Designing a minibinder for a Lactobacillus pyridoxamine 5'-phosphate oxidase putative domain-containing protein

Target sequence: MTSYLNDQTSNQEFLDFVVDEIHNVVVSGVTKNGLPAAQVCDMLMNKDGKLYMTTSVKNPFFASLMSQEKVLVNGYKGDGTMDSCGFSIQGKIKNLEHEYLEEVFEKNPYLYEIYEDNLEEAKQDLRILEITPIRAGFLDHRFKPAYMRSFNF

Starting binder, 65 residues: MSSSLSQKEQEKKISRAMWFLLQMYKESGDELGLENFLILYQAFRQAGGTPSEELEEFIREVFGN

Predicted complex (target, then binder):
């Protein structure tokens, strides 16, 4: 598993890094009325160059995301020290209802522990949201000068 | 659903993400970093979030306030 990205890193490898190494990210967007929304989420899967997350239809964040034309995914590893790096992805979001839900849980077994005895009820409320990346940036302060790279999808 | 983090811990994480976006802008002039920072900052403040002191200081440094 690569902890450092470089000029040879593919789009797929970058997205795997986001899912596997960062995992806990900020997803955000702006409603049509200019009301912004942002929450900390887990990025659960990279499948064929697209990212997948879940949220409950009962969470107001769901409605906010569904009103978006574009969404942002931002994250980092470290805290601004010599061991820090971060990224930003701009993408489009789509509700896939329950498609891939089983695969998402299989790849993220801790989700079974979160829901425990309420699993079937929770799965009924969850939606799989697919994020199709458009552009991304990556910055790595572990290098001097900092390493920077952009990705186009 | 997103995680078991408290609201305060989530605000700290979001502030750190914004700090990093601003760094991307400052170090390279990357318009994606600035655009994304502005969107995320507005989202955070509209949700009632309180930026960390570190982020507020950095914002002042970058924008000259």
């Amino acid at each position: 598993m690569t902890s450092y990205l470089n000029d040879q890193t593919s789009n797929q490898e970058f997205l795997d890094f986001v899912v596997d190494e960062i995992h806990n990210v900020v997803v955000s967007g702006v409603t049509k009325n200019g009301l912004p929304a942002a929450q900390v989420c887990d990025m659960l899967m990279n499948k064929d160059g697209k990212l997948y997350m879940t949220t409950s239809v009962k969470n107001p964040f769901f409605a906010s995301l569904m009103s978006q034309e574009k969404v942002l995914v931002n994250g980092y590893k470290g805290d601004g020290t010599m061991d820090s790096c971060g990224f930003s992805i701009q993408g489009k979001i789509k509700n896939l209802e329950h498609e891939y839900l089983e695969e998402v849980f299989e790849k993220n077994p801790y989700l079974y522990e979160i829901y425990e005895d309420n699993l079937e009820e929770a799965k009924q409320d969850l939606r799989i949201l697919e994020i199709t990346p458009i552009r991304a940036g990556f910055l790595d302060h572990r290098f001097k000068p900092a390493y920077m790279r952009s990705f186009n999808f | 659903m997103s995680s078991s983090l408290s609201q305060k811990e989530q605000e700290k994480k979001i502030s750190r993400a914004m700090w990093f976006l601003l760094q991307m802008y400052k170090e390279s002039g990357d318009e994606l970093g600035l655009e994304n920072f502005l969107i995320l900052y507005q989202a955070f403040r509209q949700a009632g979030g309180t930026p960390s002191e570190e982020l507020e200081e950095f914002i002042r440094e970058v924008f000259g306030n």

All structures and outcomes here were predicted by computation, and no affinity was measured.

The first variant was L21K+Q42K. Binder Leu21 lay against target Asn74, and binder Gln42 against target Pro36. The prediction was that the mutations greatly weakened binding. No reliable pose emerged, leaving the cause open, although burying a lysine in place of leucine is usually costly.

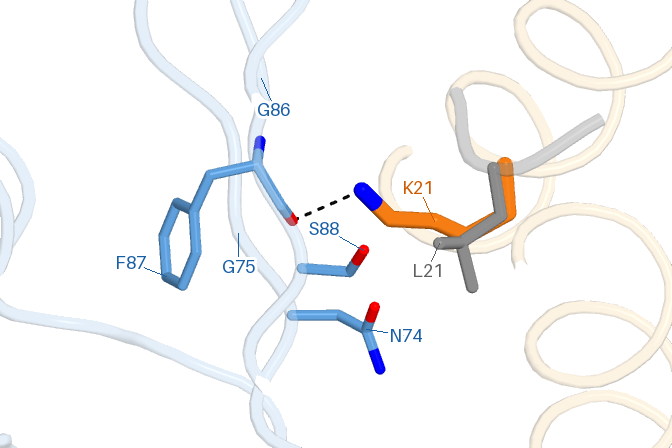
L21K near target Asn74 and Ser88, with the old side chain gray, the new one orange and target residues blue, as in all close-ups. Only one of the repeated predictions is pictured each time, with dashes for its possible hydrogen bonds; a bond that most other predictions lack is treated as absent in the text.

L32D+L40I changed two leucines in the second helix: Leu32 touched target Gln90 and Arg135, and Leu40 touched target Val26. Predicted affinity rose sharply, and this became the working design. Asp32 formed a salt bridge with Arg135, and Ile40 reached target Ala38 as well as Val26. Binder Ser2 also gained hydrogen bonds to target Thr55 and the Asp42 backbone. Charge pairing and better packing may both have helped.

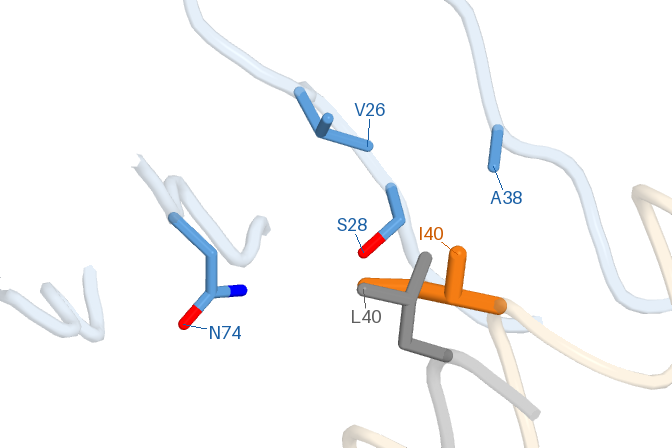
L40I beside target Val26 and Ala38.

In S4L+L5H+R16Y+F20H, the original Ser4 hydrogen-bonded to target Asp42, Leu5 touched target Asn24, Arg16 bonded to the target Gly80 backbone, and Phe20 covered a patch including target Tyr76, Gly86 and Leu139. The result was a predicted loss against the working design. Tyr16 still packed and His20 bonded to target Ser88, but Leu4 and His5 made no lasting contact, and Ser2 lost its bonds. The loosened N-terminal loop may have outweighed the new contacts.

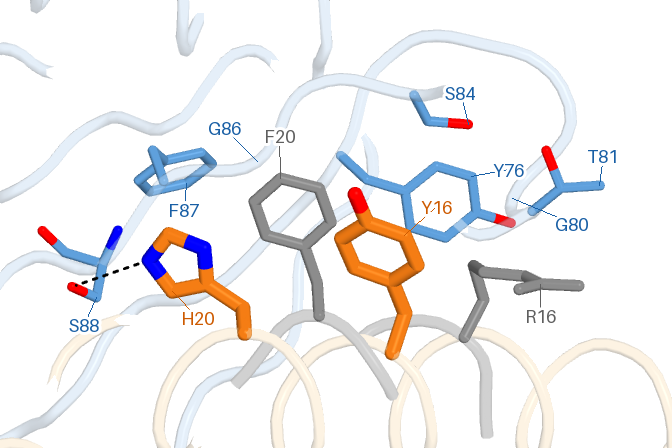
F20H and R16Y near target Tyr76, Gly80 and Ser88.

M1Q+S3K+S4K+F20I replaced Met1, on target Tyr115, the serines bonded to target Asp42, and the broadly packed Phe20. A large drop in affinity was predicted. Gln1 moved to target Thr54, the lysines made almost no contact, and Ile20 kept only target Gly86. Lysine evidently could not mimic serine's short-range bonds, even beside an acid.

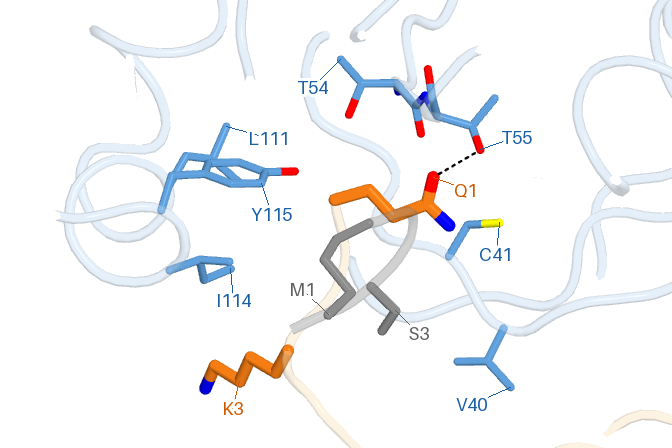
M1Q and S3K near target Val40, Thr54 and Ile114.

Q10I+L21H altered Gln10, which rested on target Val40, and Leu21, on target Asn74. The modelled consequence was much weaker binding. There was no dependable pose to interpret, but both variants lacking Leu21 had now fared badly.

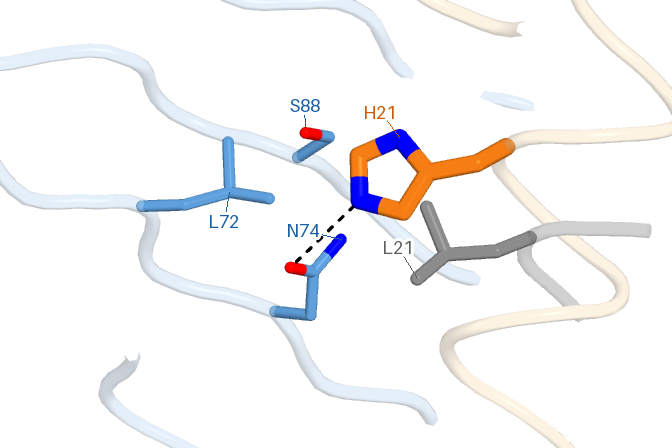
L21H near target Leu72, Asn74 and Ser88.

A17V+Q23R came next. Ala17 only grazed target Val26, Asn74 and Tyr76, while Gln23 hydrogen-bonded to target His141. The pair was predicted to strengthen binding and joined the working design. Val17 settled against target Val26, Asn74 and Gly75, and Arg23 lay along target Leu139 and His141. Valine plausibly filled space that alanine had left empty.

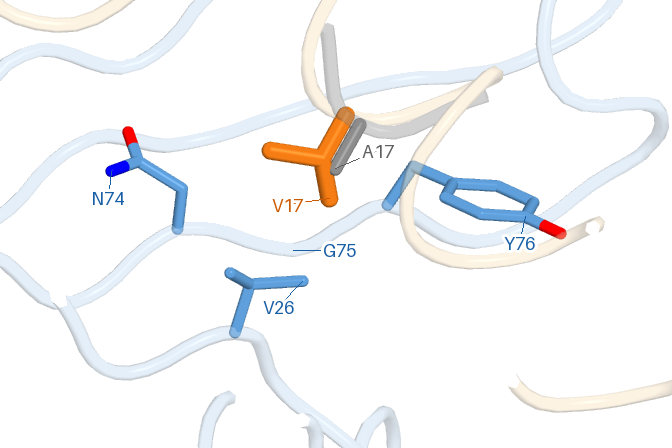
A17V among target Val26, Asn74, Gly75 and Tyr76.

In K13D+N36K, the original Lys13 packed against target Asn24, Val40 and Tyr76 and bonded to the Asn24 backbone. Asn36 touched target Leu72 and bonded to target Ser88. Predicted affinity fell. Lys36 kept both contacts, whereas Asp13 scarcely reached its neighbors, suggesting that position 13 needed more nonpolar length.

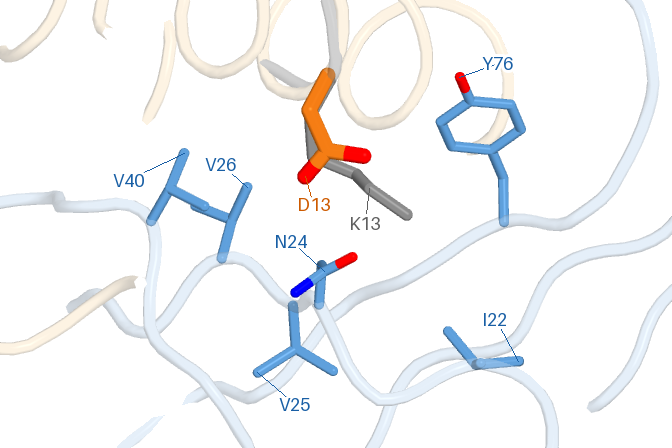
K13D near target Asn24, Val40 and Tyr76.

L21K+A43I revisited Leu21, on target Asn74, and enlarged Ala43, which sat against target Pro36, Ala37 and Ala38. The prediction was a heavy loss relative to the working design. Lys21 hydrogen-bonded to Asn74 and the target Phe87 backbone, while Ile43 lost Ala38. Those bonds probably could not repay burial of a charge, and isoleucine may have been too bulky.

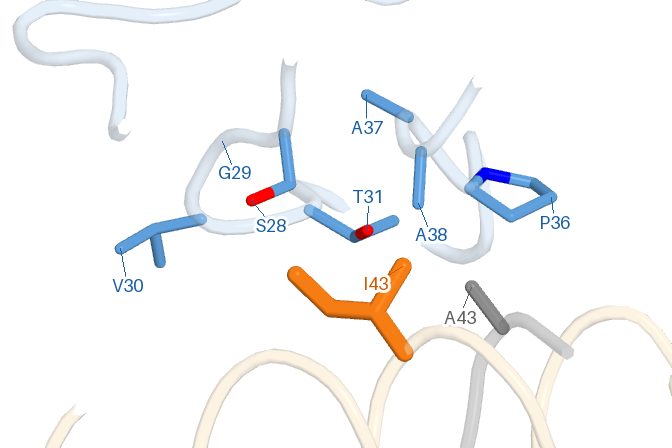
A43I beside target Pro36, Ala37 and Ala38.

S3M+L5Y+E27D+D32S changed Ser3, bonded to target Asp42, Leu5, on target Asn24, Glu27, on target Leu139, and Asp32, paired with target Arg135. A steep decline in affinity was computed. Tyr5 bonded to Asn24, but Met3 and Ser32 disengaged, Asp27 only brushed target Met148, and Ser2 lost its bonds. Removing polar anchors at two separate sites was the likely cost.

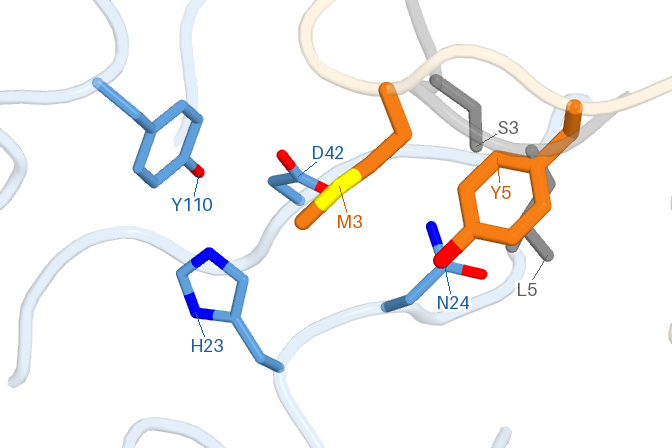
S3M and L5Y near target Asn24 and Asp42, with the old binder laid onto the new pose.

E35S+N36S shortened Glu35, which had no stable target contact, and Asn36, which touched target Leu72 and bonded to target Ser88. The modelled consequence was roughly preserved binding, and the working design stayed as it was. Ser35 remained free and Ser36 merely skimmed Leu72, so Asn36's contacts seemed dispensable.

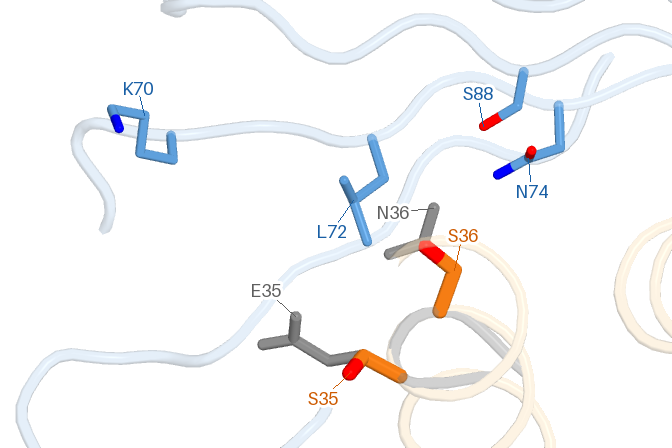
N36S and E35S near target Lys70, Leu72 and Ser88.

L5A+V17M trimmed Leu5, on target Asn24, and lengthened Val17, on target Val26, Asn74 and Gly75. The pair was predicted to weaken binding greatly. Met17 added target Tyr76, but Ala5 lost contact and Ser2 again lost its bonds. Either the smaller residue or crowding by methionine could have unsettled the loop.

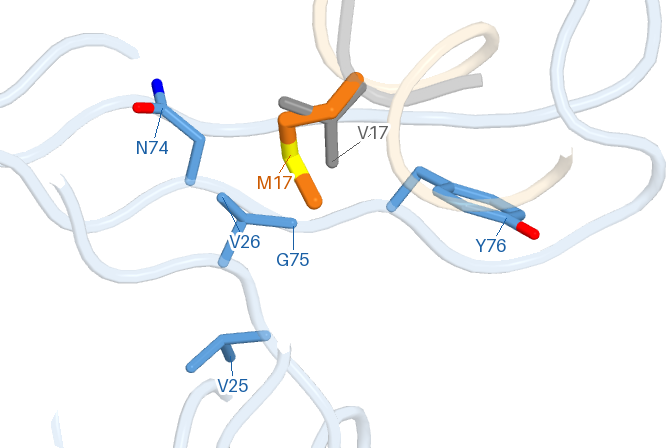
V17M among target Val26, Asn74 and Tyr76.

In S3N+A43V, the original Ser3 bonded to target Asp42 and Ala43 touched target Pro36 through Ala38. Predicted affinity went down. Asn3 bonded to the target Val40 backbone instead. Val43 kept alanine's contacts, but binder Ile40 lost Ala38, perhaps because valine held the helix farther away.

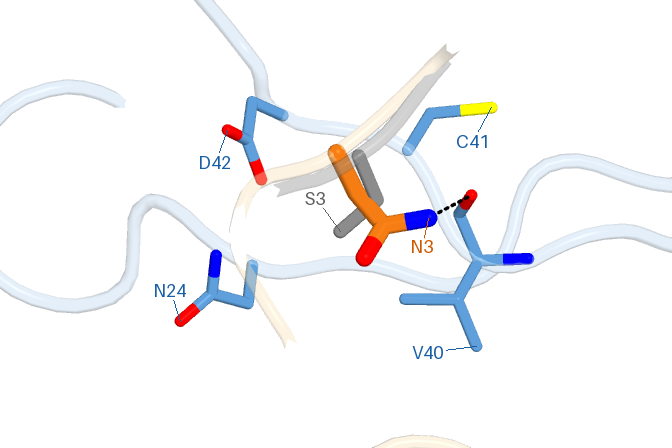
S3N near target Val40, Cys41 and Asp42.

L5A+F20K removed Leu5 from target Asn24 and Phe20 from its patch around target Gly86. The result was a large predicted loss. No trustworthy pose was obtained, though a charged, flexible chain would be expected to cover that patch less well than a ring.

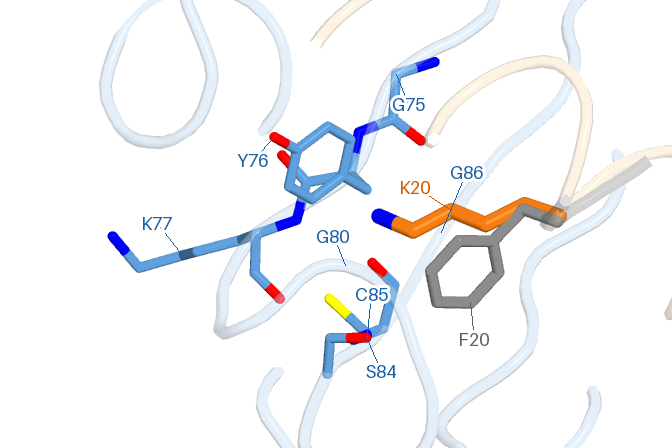
F20K near target Tyr76 and Gly86, with the variant laid onto the earlier design's pose.

Q10I+W19H replaced Gln10, on target Val40, and Trp19, which spanned target Thr81, Met82 and His141. Much lower affinity was predicted. Ile10 hardly met Val40, His19 retained only Thr81, and Ser2's bonds disappeared. The smaller ring probably covered too little, though Q10I may have shared responsibility.

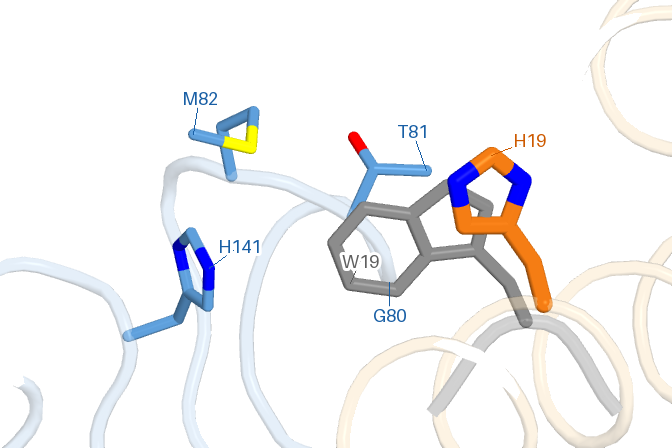
W19H near target Thr81, Met82 and His141.

K12R+I14S changed Lys12, in glancing contact with target Tyr76, and Ile14, on target Val40. The modelled consequence was essentially unchanged binding, and neither mutation was kept. Arg12 had no persistent contact and Ser14 only grazed target Val26 and Val40, suggesting that these positions contributed little.

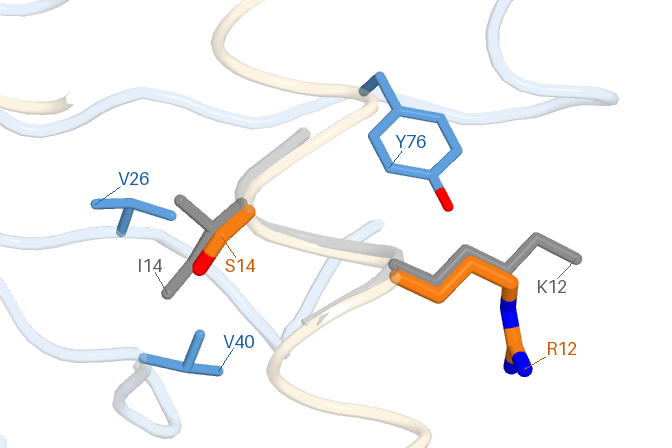
I14S and K12R near target Val26, Val40 and Tyr76.

K13L+F20H+N36S+I39V involved both helices. Lys13 lay against target Asn24, Val40 and Tyr76, Phe20 covered the target Gly86 patch, Asn36 bonded to target Ser88, and Ile39 touched target Gly29 and Val30. The set was predicted to strengthen binding and became the working design. Leu13 packed against target Asn24, Val25 and Val40, and Val39 added target Leu72. His20 bonded to the backbones of target Gly86 and Leu139, and Ser36 to target Asn74 and Ser88. Histidine plausibly combined a ring's coverage with polar pairing. F20H had appeared earlier in a losing variant and N36S in a neutral one, so the credit belonged to the combination.

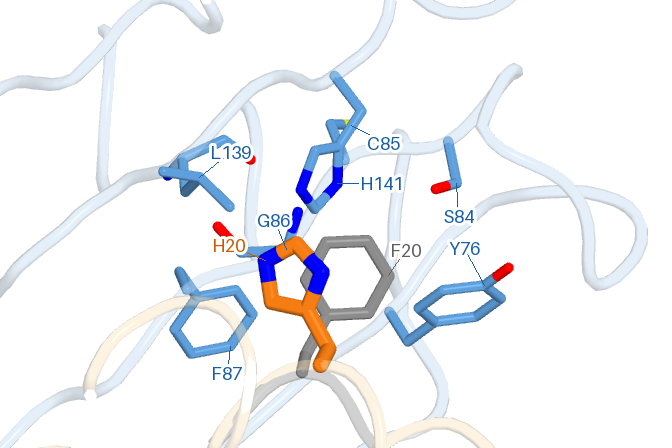
F20H among target Tyr76, Gly86 and Leu139.

In S2N+R16K, the original Ser2 bonded to target Asp42 and Thr55, and Arg16 to the backbones of target Gly78 and Asp79. Predicted affinity stayed about level, and the working design stood. Asn2 preserved serine's bonds and added one to target Gln39, while Lys16 kept only target Tyr76. The effects may have cancelled, or both may have been small.

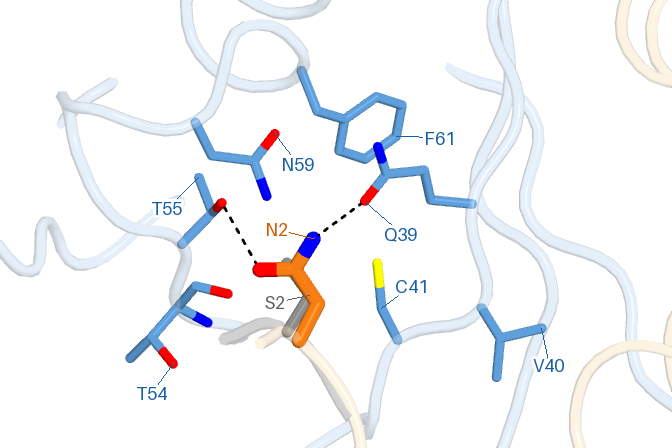
S2N near target Gln39, Cys41 and Thr55.

S4W+I40Y replaced Ser4, bonded to target Asp42, and Ile40, on target Val26 and Asn74. The prediction was a large loss against the working design. Trp4 spread over target Tyr110, Leu111, Ile114 and Tyr115 but gave up Asp42. Tyr40 bonded to Asn74 and the backbones of Val26 and target Leu72. The many new contacts did not explain the result, though the bulky rings may have strained the fit.

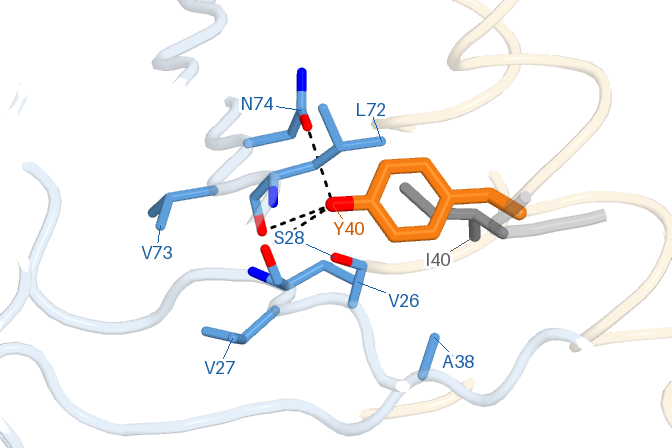
I40Y among target Val26, Leu72 and Asn74.

S36L+I40W enlarged Ser36, bonded to target Asn74 and Ser88, and Ile40, on target Val26 and Asn74. Predicted affinity dropped sharply. Leu36 touched only target Leu72, Trp40 extended to target Ser28 and Ala38, and binder His20 lost its bond to target Gly86. Since Ser36's bonds had no counterpart in the neutral E35S+N36S variant, excess bulk seemed a likelier cause than their loss alone.

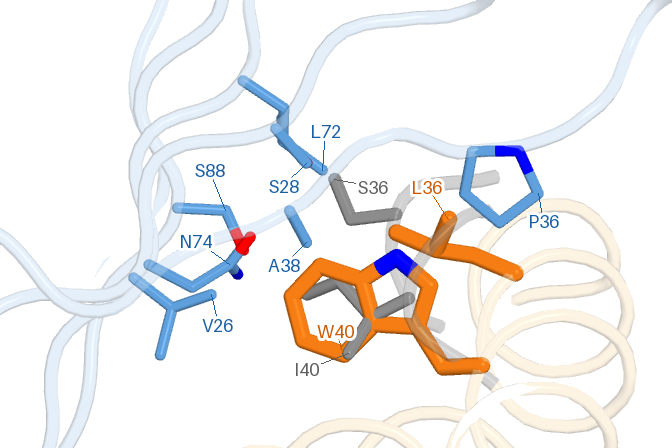
I40W and S36L near target Val26, Asn74 and Ser88.

The best design overall carried K13L+A17V+F20H+Q23R+L32D+N36S+I39V+L40I. It had a confidently modelled interface and was predicted to bind far better than the start.

Final sequence: MSSSLSQKEQEKLISRVMWHLLRMYKESGDEDGLESFLVIYQAFRQAGGTPSEELEEFIREVFGN

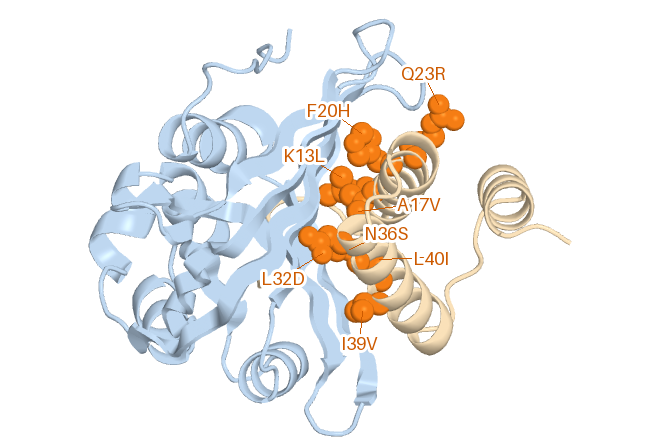
The final complex, with the target pale blue, the binder pale orange and side chains that differ from the start as orange spheres.

Although mutations were always tested in groups, the predictions favored a snug fit of moderately sized nonpolar side chains against the target's strands. These were Leu13 by target Val40, Val17 and Ile40 by target Val26 and Asn74, Leu21 by Asn74, and a small Ala43 by target Pro36. They also favored tryptophan at binder position 19, over target Met82 and His141, and a ring at 20, over target Gly86 and Leu139.

The favored polar anchors were binder Asp32 opposite target Arg135, and small hydrogen-bonding residues at binder positions 2 to 4, holding the loop against target Asp42 and Thr55, with Leu5 alongside. Binder positions 12, 14 and 35 appeared tolerant. The predictions argued against lysine or histidine at 21, aspartate at 13, aromatics at 40, branching at 43 and any change that detached the N-terminal loop, even when new contacts appeared in exchange.